Changing a minibinder against chorismate mutase, round by round

The target is a chorismate mutase from Mesoaciditogaceae, an enzyme of aromatic amino acid biosynthesis.

Target sequence: MKSLKAIRGAIFVDEDTPEEIKRRTLQLMEKIYTANSMGDEEVVAVVFSVTKGIRSFNPATAFRESGHDLPLMCLQEADFEGAPLMVVRVMILANSEKSVNVYENGALSLKNGGRK

Starting binder, 85 residues: SNEISKELRELGKELMEALQNIDELSEKEKQKYFDRMIKAAEKMPDAGNLLEYIKQAREEENQKQALAIAIAVFLLFFGGSFDFN

Predicted structure:
């Protein structure tokens, strides 16, 4: 039986331009959807965050414009000293059998445990 | 900073566990988590929008869904601080 899951993801962006923000957001979301065998019908909400320094485009707008009519939010991550920058993070609340987290374009380094 | 960071880190861990067990929370437990997030946000000078959002989420009819979304927002707001990516 499917139950509510919090599926997490993150991606580094290489620069703060609309084209890069859109490309990386869609790259991340495609990987999450594929890894979790997901469709929009299972999704309750998608919450994005951006680190300071990302201000050229809204990841939630990028995802909406790619054809997703869902509850979408984007917030700015709190600016704590030493925190990684140039990161788009996402949490997807979905009714799913799976909960596979996805880290792209170097964001695997954000996980504890030193994976390959 | 050191006392607040320890309290926020502990709260963040508890919120992640609560989110994974959201279907099993009583109404009293849900209100407790809303209260703890509100109190934490009140201590942060740059968290006014977060505080407002959580207060509004508490008033929603579907308390399970509202809490789940509020927890997600809270955890993402502090994402760089909690090391739970």
């Amino acid at each position: 039986m499917k139950s509510l899951k919090a599926i997490r993801g993150a991606i580094f962006v290489d620069e703060d331009t609309p084209e890069e923000i859109k490309r990386r957001t869609l790259q991340l979301m495609e990987k999450i959807y594929t890894a979790n065998s997901m469709g929009d019908e299972e999704v309750v909400a998608v919450v994005f965050s951006v680190t300071k320094g990302i201000r050229s485009f809204n990841p939630a707008t990028a995802f909406r414009e790619s054809g997703h009519d869902l509850p979408l939010m984007c917030l700015q991550e709190a600016d704590f000293e030493g925190a990684p920058l140039m990161v788009v993070r996402v949490m997807i609340l979905a009714n799913s059998e799976k909960s596979v987290n996805v880290y792209e374009n170097g964001a695997l380094s954000l996980k504890n445990g030193g994976r390959k | 900073s050191n006392e607040i960071s320890k309290e926020l880190r502990e709260l963040g861990k508890e919120l992640m566990e609560a989110l994974q067990n959201i279907d099993e929370l009583s109404e009293k437990e849900k209100q407790k988590y809303f209260d703890r997030m509100i109190k934490a946000a009140e201590k942060m000078p740059d968290a006014g929008n977060l505080l407002e959002y959580i207060k509004q989420a508490r008033e929603e009819e579907n308390q399970k869904q509202a809490l789940a979304i509020a927890i997600a927002v809270f955890l993402l707001f502090f994402g760089g601080s909690f090391d739970f990516n």

The site lies mostly on the target's strands, where Val47, Met73, Leu75, Met91 and Leu93 form a hydrophobic surface near Arg8 and Arg89. A loop carrying Glu77, Ala78, Asp79 and Phe80 adjoins it. The binder covers the site mainly with its fourth helix and the tail that follows.

All structures and effects on binding here are a model's predictions, plausible estimates that have not been measured. Each round alters the baseline, the best design so far, and its changes are carried forward only if they improve on it.

Round 1 tries L76Y, and predicted affinity falls sharply. The binder's Leu76, in the fourth helix, rests against the target's Val47, Leu75, Arg89 and Met91. Tyrosine gains Ser49 and a hydrogen bond to the Val90 backbone, but loses Val47 and Leu75. The rigid, polar-tipped ring probably fits this spot poorly, at a cost that a hydrogen bond cannot repay.

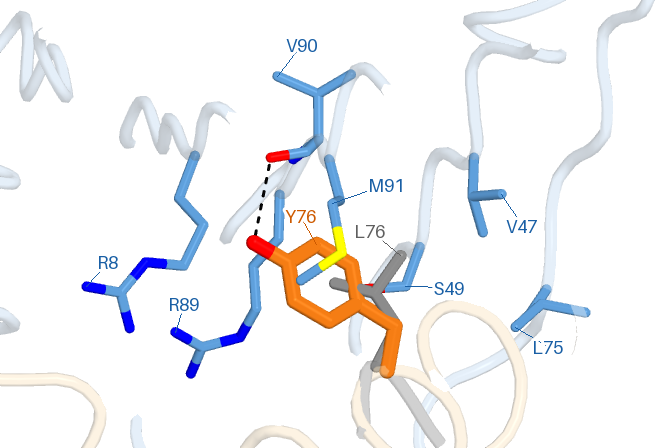
L76Y near the target's Val47, Arg89, Val90 and Met91, with the old side chain gray, the new one orange and target residues blue. Here and below, any dashes link polar atoms that lie close in one sampled model; the discussion ignores those that don't recur across predictions.

Round 2, F77M+S81K, is predicted to impair binding. At the end of the fourth helix, methionine keeps the backbone hydrogen bond to the target's Ala78 but loses phenylalanine's packing against Leu75 and Ala78. In the tail, lysine touches the target's Phe80 as serine did. The missing ring is a likely cause, though the changes are not tested separately.

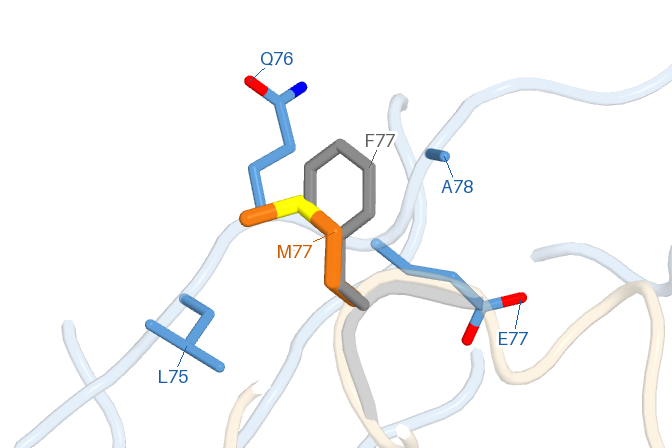
F77M beside the target's Leu75, Glu77 and Ala78.

With V73L in round 3, predicted affinity holds steady. Leucine meets the same target residues as valine on this turn of the fourth helix: Val47, Met73 and Leu75. The patch seems to accept an extra carbon without rewarding it.

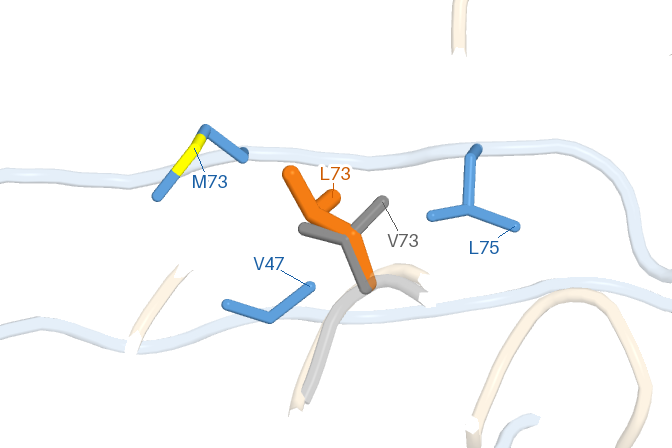
V73L with the target's Val47, Met73 and Leu75.

Round 4 combines M44Y+L76A and leaves predicted binding about the same. Tyrosine takes over methionine's contact from a binder loop to the target's Phe80, while alanine at 76 retains only Val47. Leucine's broad contacts may matter less than they appear to, unless the tyrosine compensates.

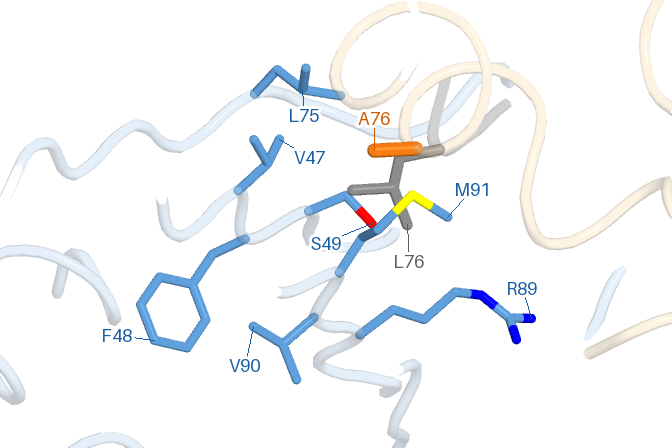
L76A among the target's Val47, Leu75, Arg89 and Met91.

I22V+L76S, in round 5, also has little effect on predicted affinity. Valine in the first helix only grazes the target's Leu4, which isoleucine lay against, and serine at 76 touches just Leu75. A small residue at 76 is thus tolerated with a different companion change.

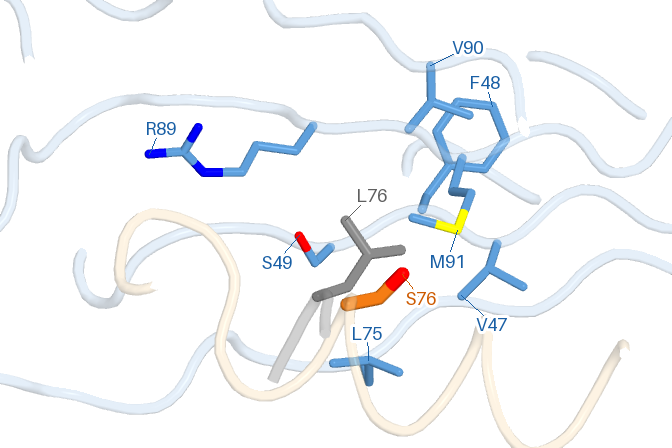
L76S with the target's Val47, Leu75 and Met91.

In round 6, L76V lowers predicted affinity. Valine keeps the target's Val47 and Met91 and adds Ser49, but gives up Leu75 and Arg89. Lost contact alone cannot explain this, since alanine and serine lose more. Valine branches close to the backbone, which may suit this helical position badly.

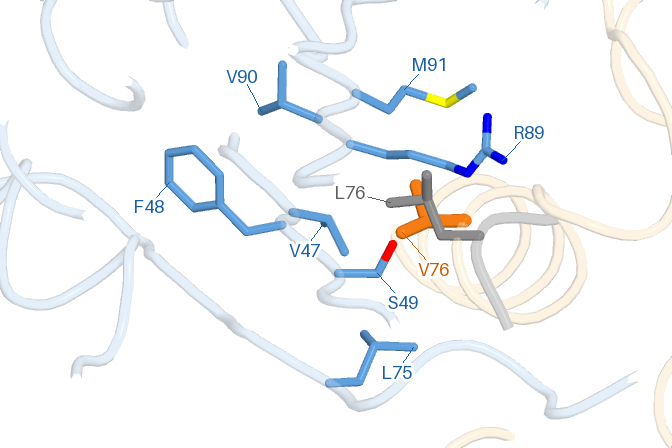
L76V near the target's Val47, Ser49 and Met91.

Round 7 introduces A68E, which is predicted to weaken binding. The binder's Ala68, in the fourth helix, only brushes the target's Leu4 and Leu93. Glutamate reaches Leu4, but the binder's Gln65 loses the target's Val44 and its Ile69 loses Leu93. A charged group beside these leucines plausibly disturbs the helix's seating.

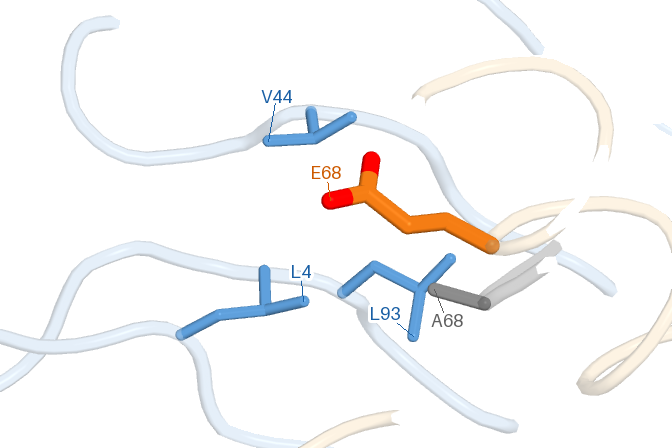
A68E beside the target's Leu4, Val44 and Leu93.

Round 8 pairs I22V+A68K, and predicted affinity drops. Valine has no lasting target contact, lysine lies against the target's Leu4, and the binder's Ile69 again loses Leu93. Given the glutamate result, a long side chain of either charge seems unwelcome at 68, although I22V may contribute.

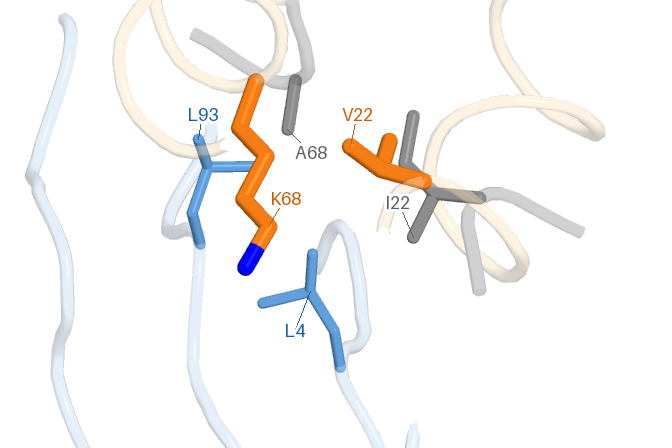
A68K and I22V near the target's Leu4 and Leu93.

V73I+F77T, in round 9, is predicted to impair binding. Isoleucine keeps the target's Met73 and Leu75 but loses Val47. Threonine, like methionine earlier, preserves the backbone bond to Ala78 without the ring's packing. Both designs lacking the binder's Phe77 fare worse, which suggests that the ring matters, though neither isolates it.

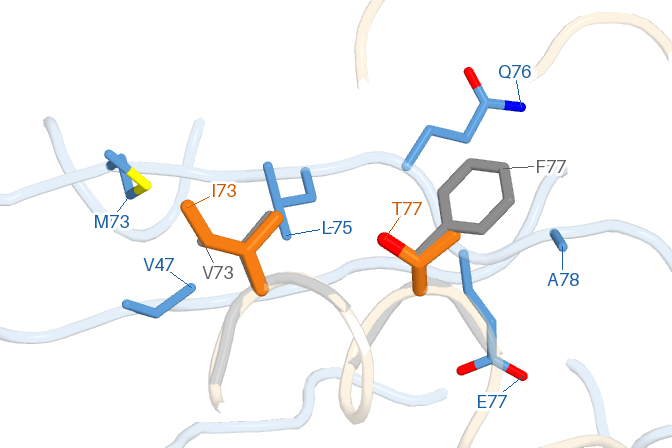
F77T and V73I with the target's Val47, Met73, Leu75 and Ala78.

Round 10 makes G79A, and predicted affinity rises. The binder's Gly79, just past the fourth helix, hardly reaches the target's Glu77 and Arg89, whereas alanine settles against Arg89. The binder's Leu76 also gains Ser49 and its Asp83 gains Gly113, although its Gly80 loses a backbone hydrogen bond to Glu77 and its Val73 loses Leu75. The methyl group may fill a small gap while making the tail less flexible. G79A joins the baseline.

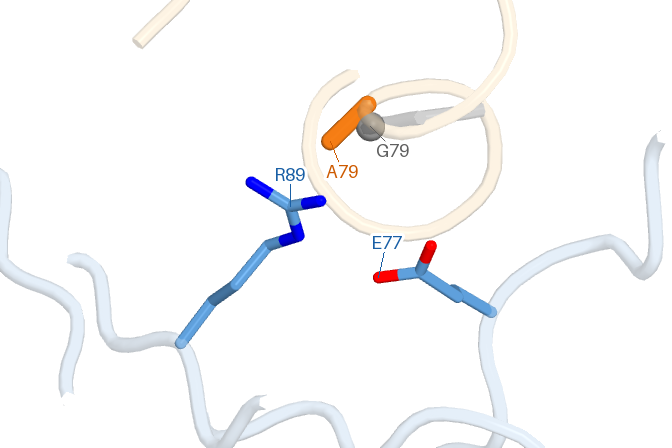
G79A between the target's Glu77 and Arg89.

G80P follows in round 11, with no appreciable shift in predicted affinity. Proline makes firm contact with the target's Glu77, Phe80 and Ala83, which glycine only skimmed. Meanwhile the binder's Ser81 loses Phe80 and its Asp83 loses Gly113, so gains and losses along the tail may cancel.

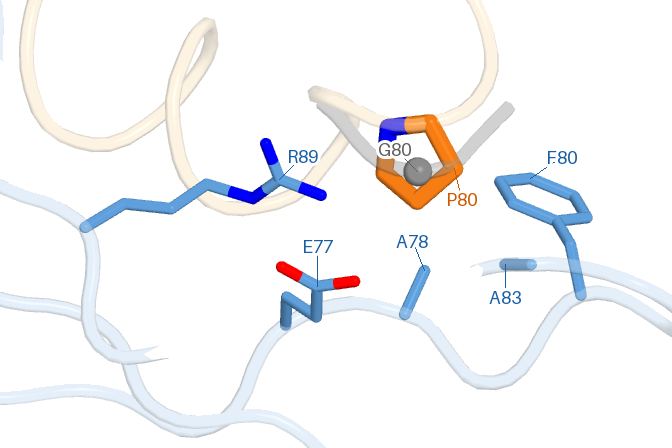
G80P beside the target's Glu77, Phe80 and Ala83.

In round 12, V73A leaves predicted binding essentially unchanged. Alanine keeps the target's Met73 and lets go of Val47, so valine's extra bulk appears dispensable.

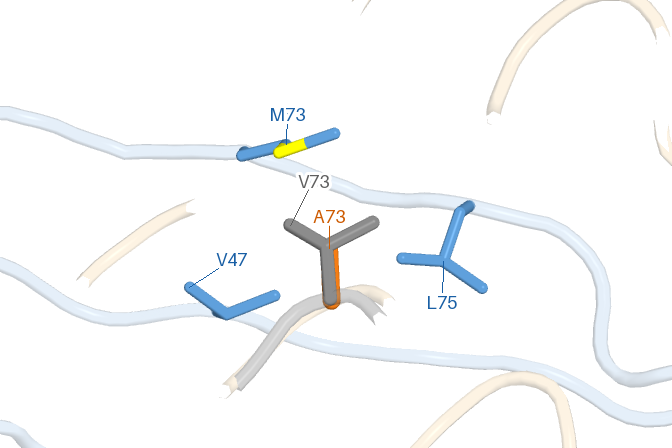
V73A with the target's Val47, Met73 and Leu75.

Round 13 revisits V73L, now alongside Ala79, and predicted affinity stays level. Leucine touches the target's Val47 and Met73, just as valine does. From alanine to leucine, size makes little difference here.

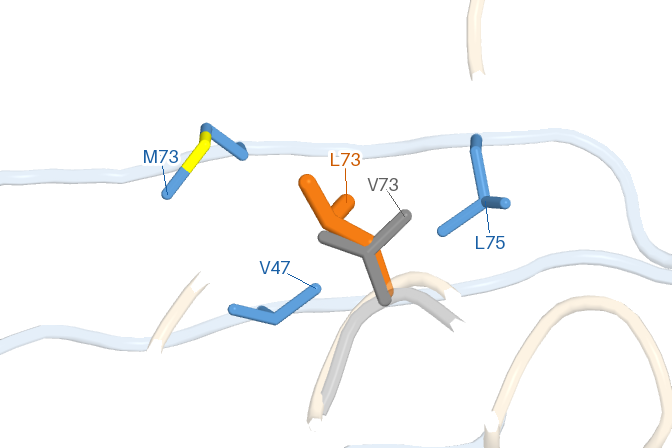
V73L near the target's Val47, Met73 and Leu75.

Round 14, D46Q+F82V, is predicted to improve binding. The binder's Asp46, in a loop, has no consistent target contact. Glutamine lies against the target's Ala78 and Asp79 and hydrogen bonds to the Asp79 backbone. It is longer than aspartate and removes a negative charge near an acidic loop, both plausible advantages. Neither residue at tail position 82 holds a target contact, but an indirect effect cannot be excluded. Elsewhere, the target's Met91 trades the binder's Leu75 and Leu76 for its Met16 and Leu19. Both changes enter the baseline.

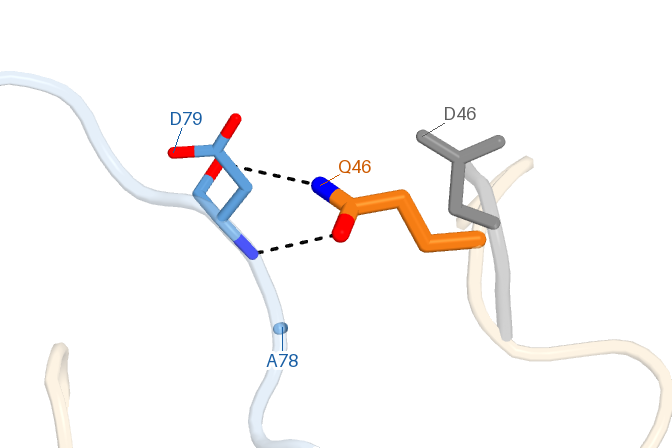
D46Q beside the target's Ala78 and Asp79.

With M16Y in round 15, predicted affinity falls. The binder's Met16, in the first helix, lies against the target's Arg8 and Met91. Tyrosine stays on Arg8 and hydrogen bonds to it and to the Ala6 backbone, but both it and the binder's Leu19 lose Met91. Flexible, nonpolar packing seems worth more here than added polar bonds.

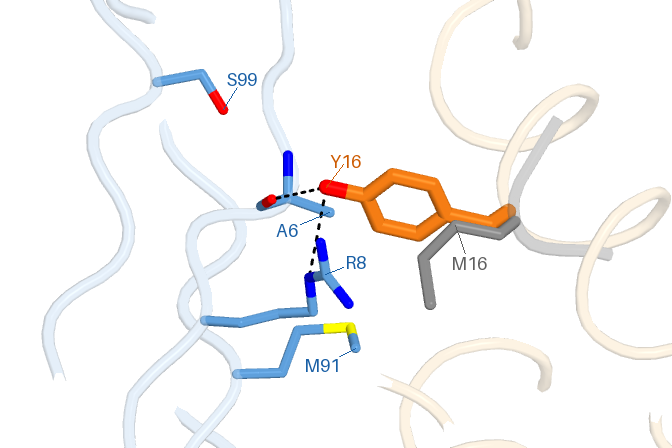
M16Y among the target's Ala6, Arg8 and Met91.

Round 16 tries Q65K, and predicted binding is much as before. Lysine, early in the fourth helix, touches the target's Val44 as glutamine did, and its charge finds no partner.

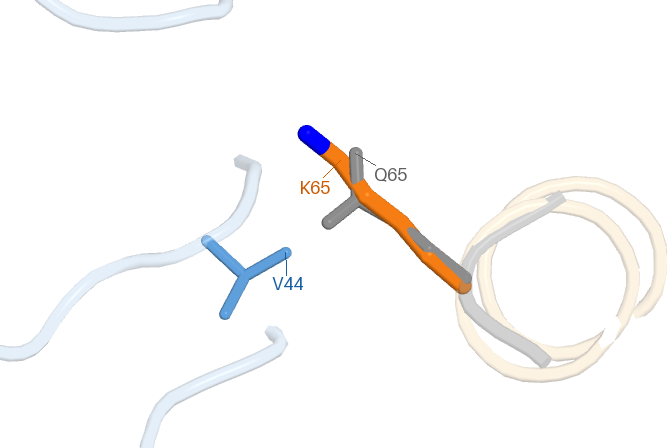
Q65K next to the target's Val44.

In round 17, S5I makes no real difference to predicted affinity. Neither serine nor isoleucine at this first-helix position engages the target.

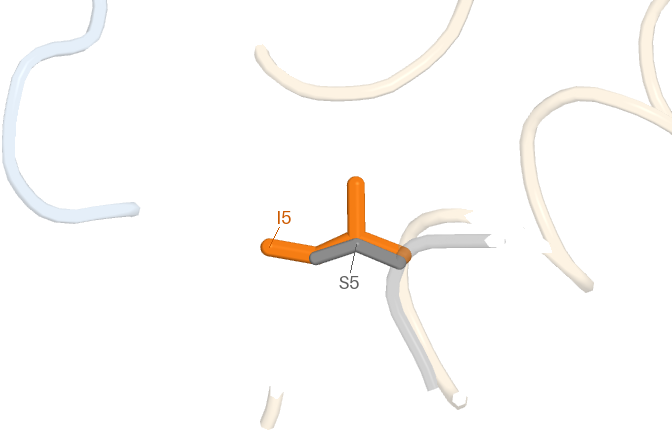
S5I, with no target residue close enough to draw.

The best design is the one from round 14, carrying D46Q+G79A+F82V. Its predicted affinity is far higher than the starting binder's, and its interface is modelled with confidence.

Final sequence: SNEISKELRELGKELMEALQNIDELSEKEKQKYFDRMIKAAEKMPQAGNLLEYIKQAREEENQKQALAIAIAVFLLFFAGSVDFN

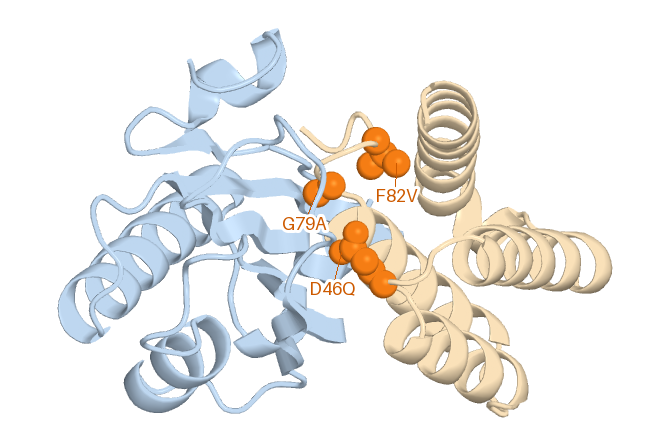
The final complex, with the target pale blue, the binder pale orange and the side chains that differ from the start as orange spheres.

The predictions favor a binder that covers the target's hydrophobic strands with nonpolar side chains: Met16, Leu19, Ile69, Ala72, Val73 and Leu76. Position 73 accepts alanine, valine or leucine, and 76 tolerates leucine or, in the pairs tried, a small residue. At the target's loop, they favor phenylalanine at binder position 77, with its backbone bonded to Ala78, and neutral glutamine at 46, though both inferences rest on paired changes. Alanine at 79 suits the target's Arg89, while the binder's Phe84 and Asn85 anchor the tail through hydrogen bonds to the target's Arg8, Arg89 and Tyr103.

The predictions argue against tyrosine at binder positions 16 and 76, valine at 76, and long charged residues at 68. On this surface, a new hydrogen bond is not expected to pay if it displaces good hydrophobic packing.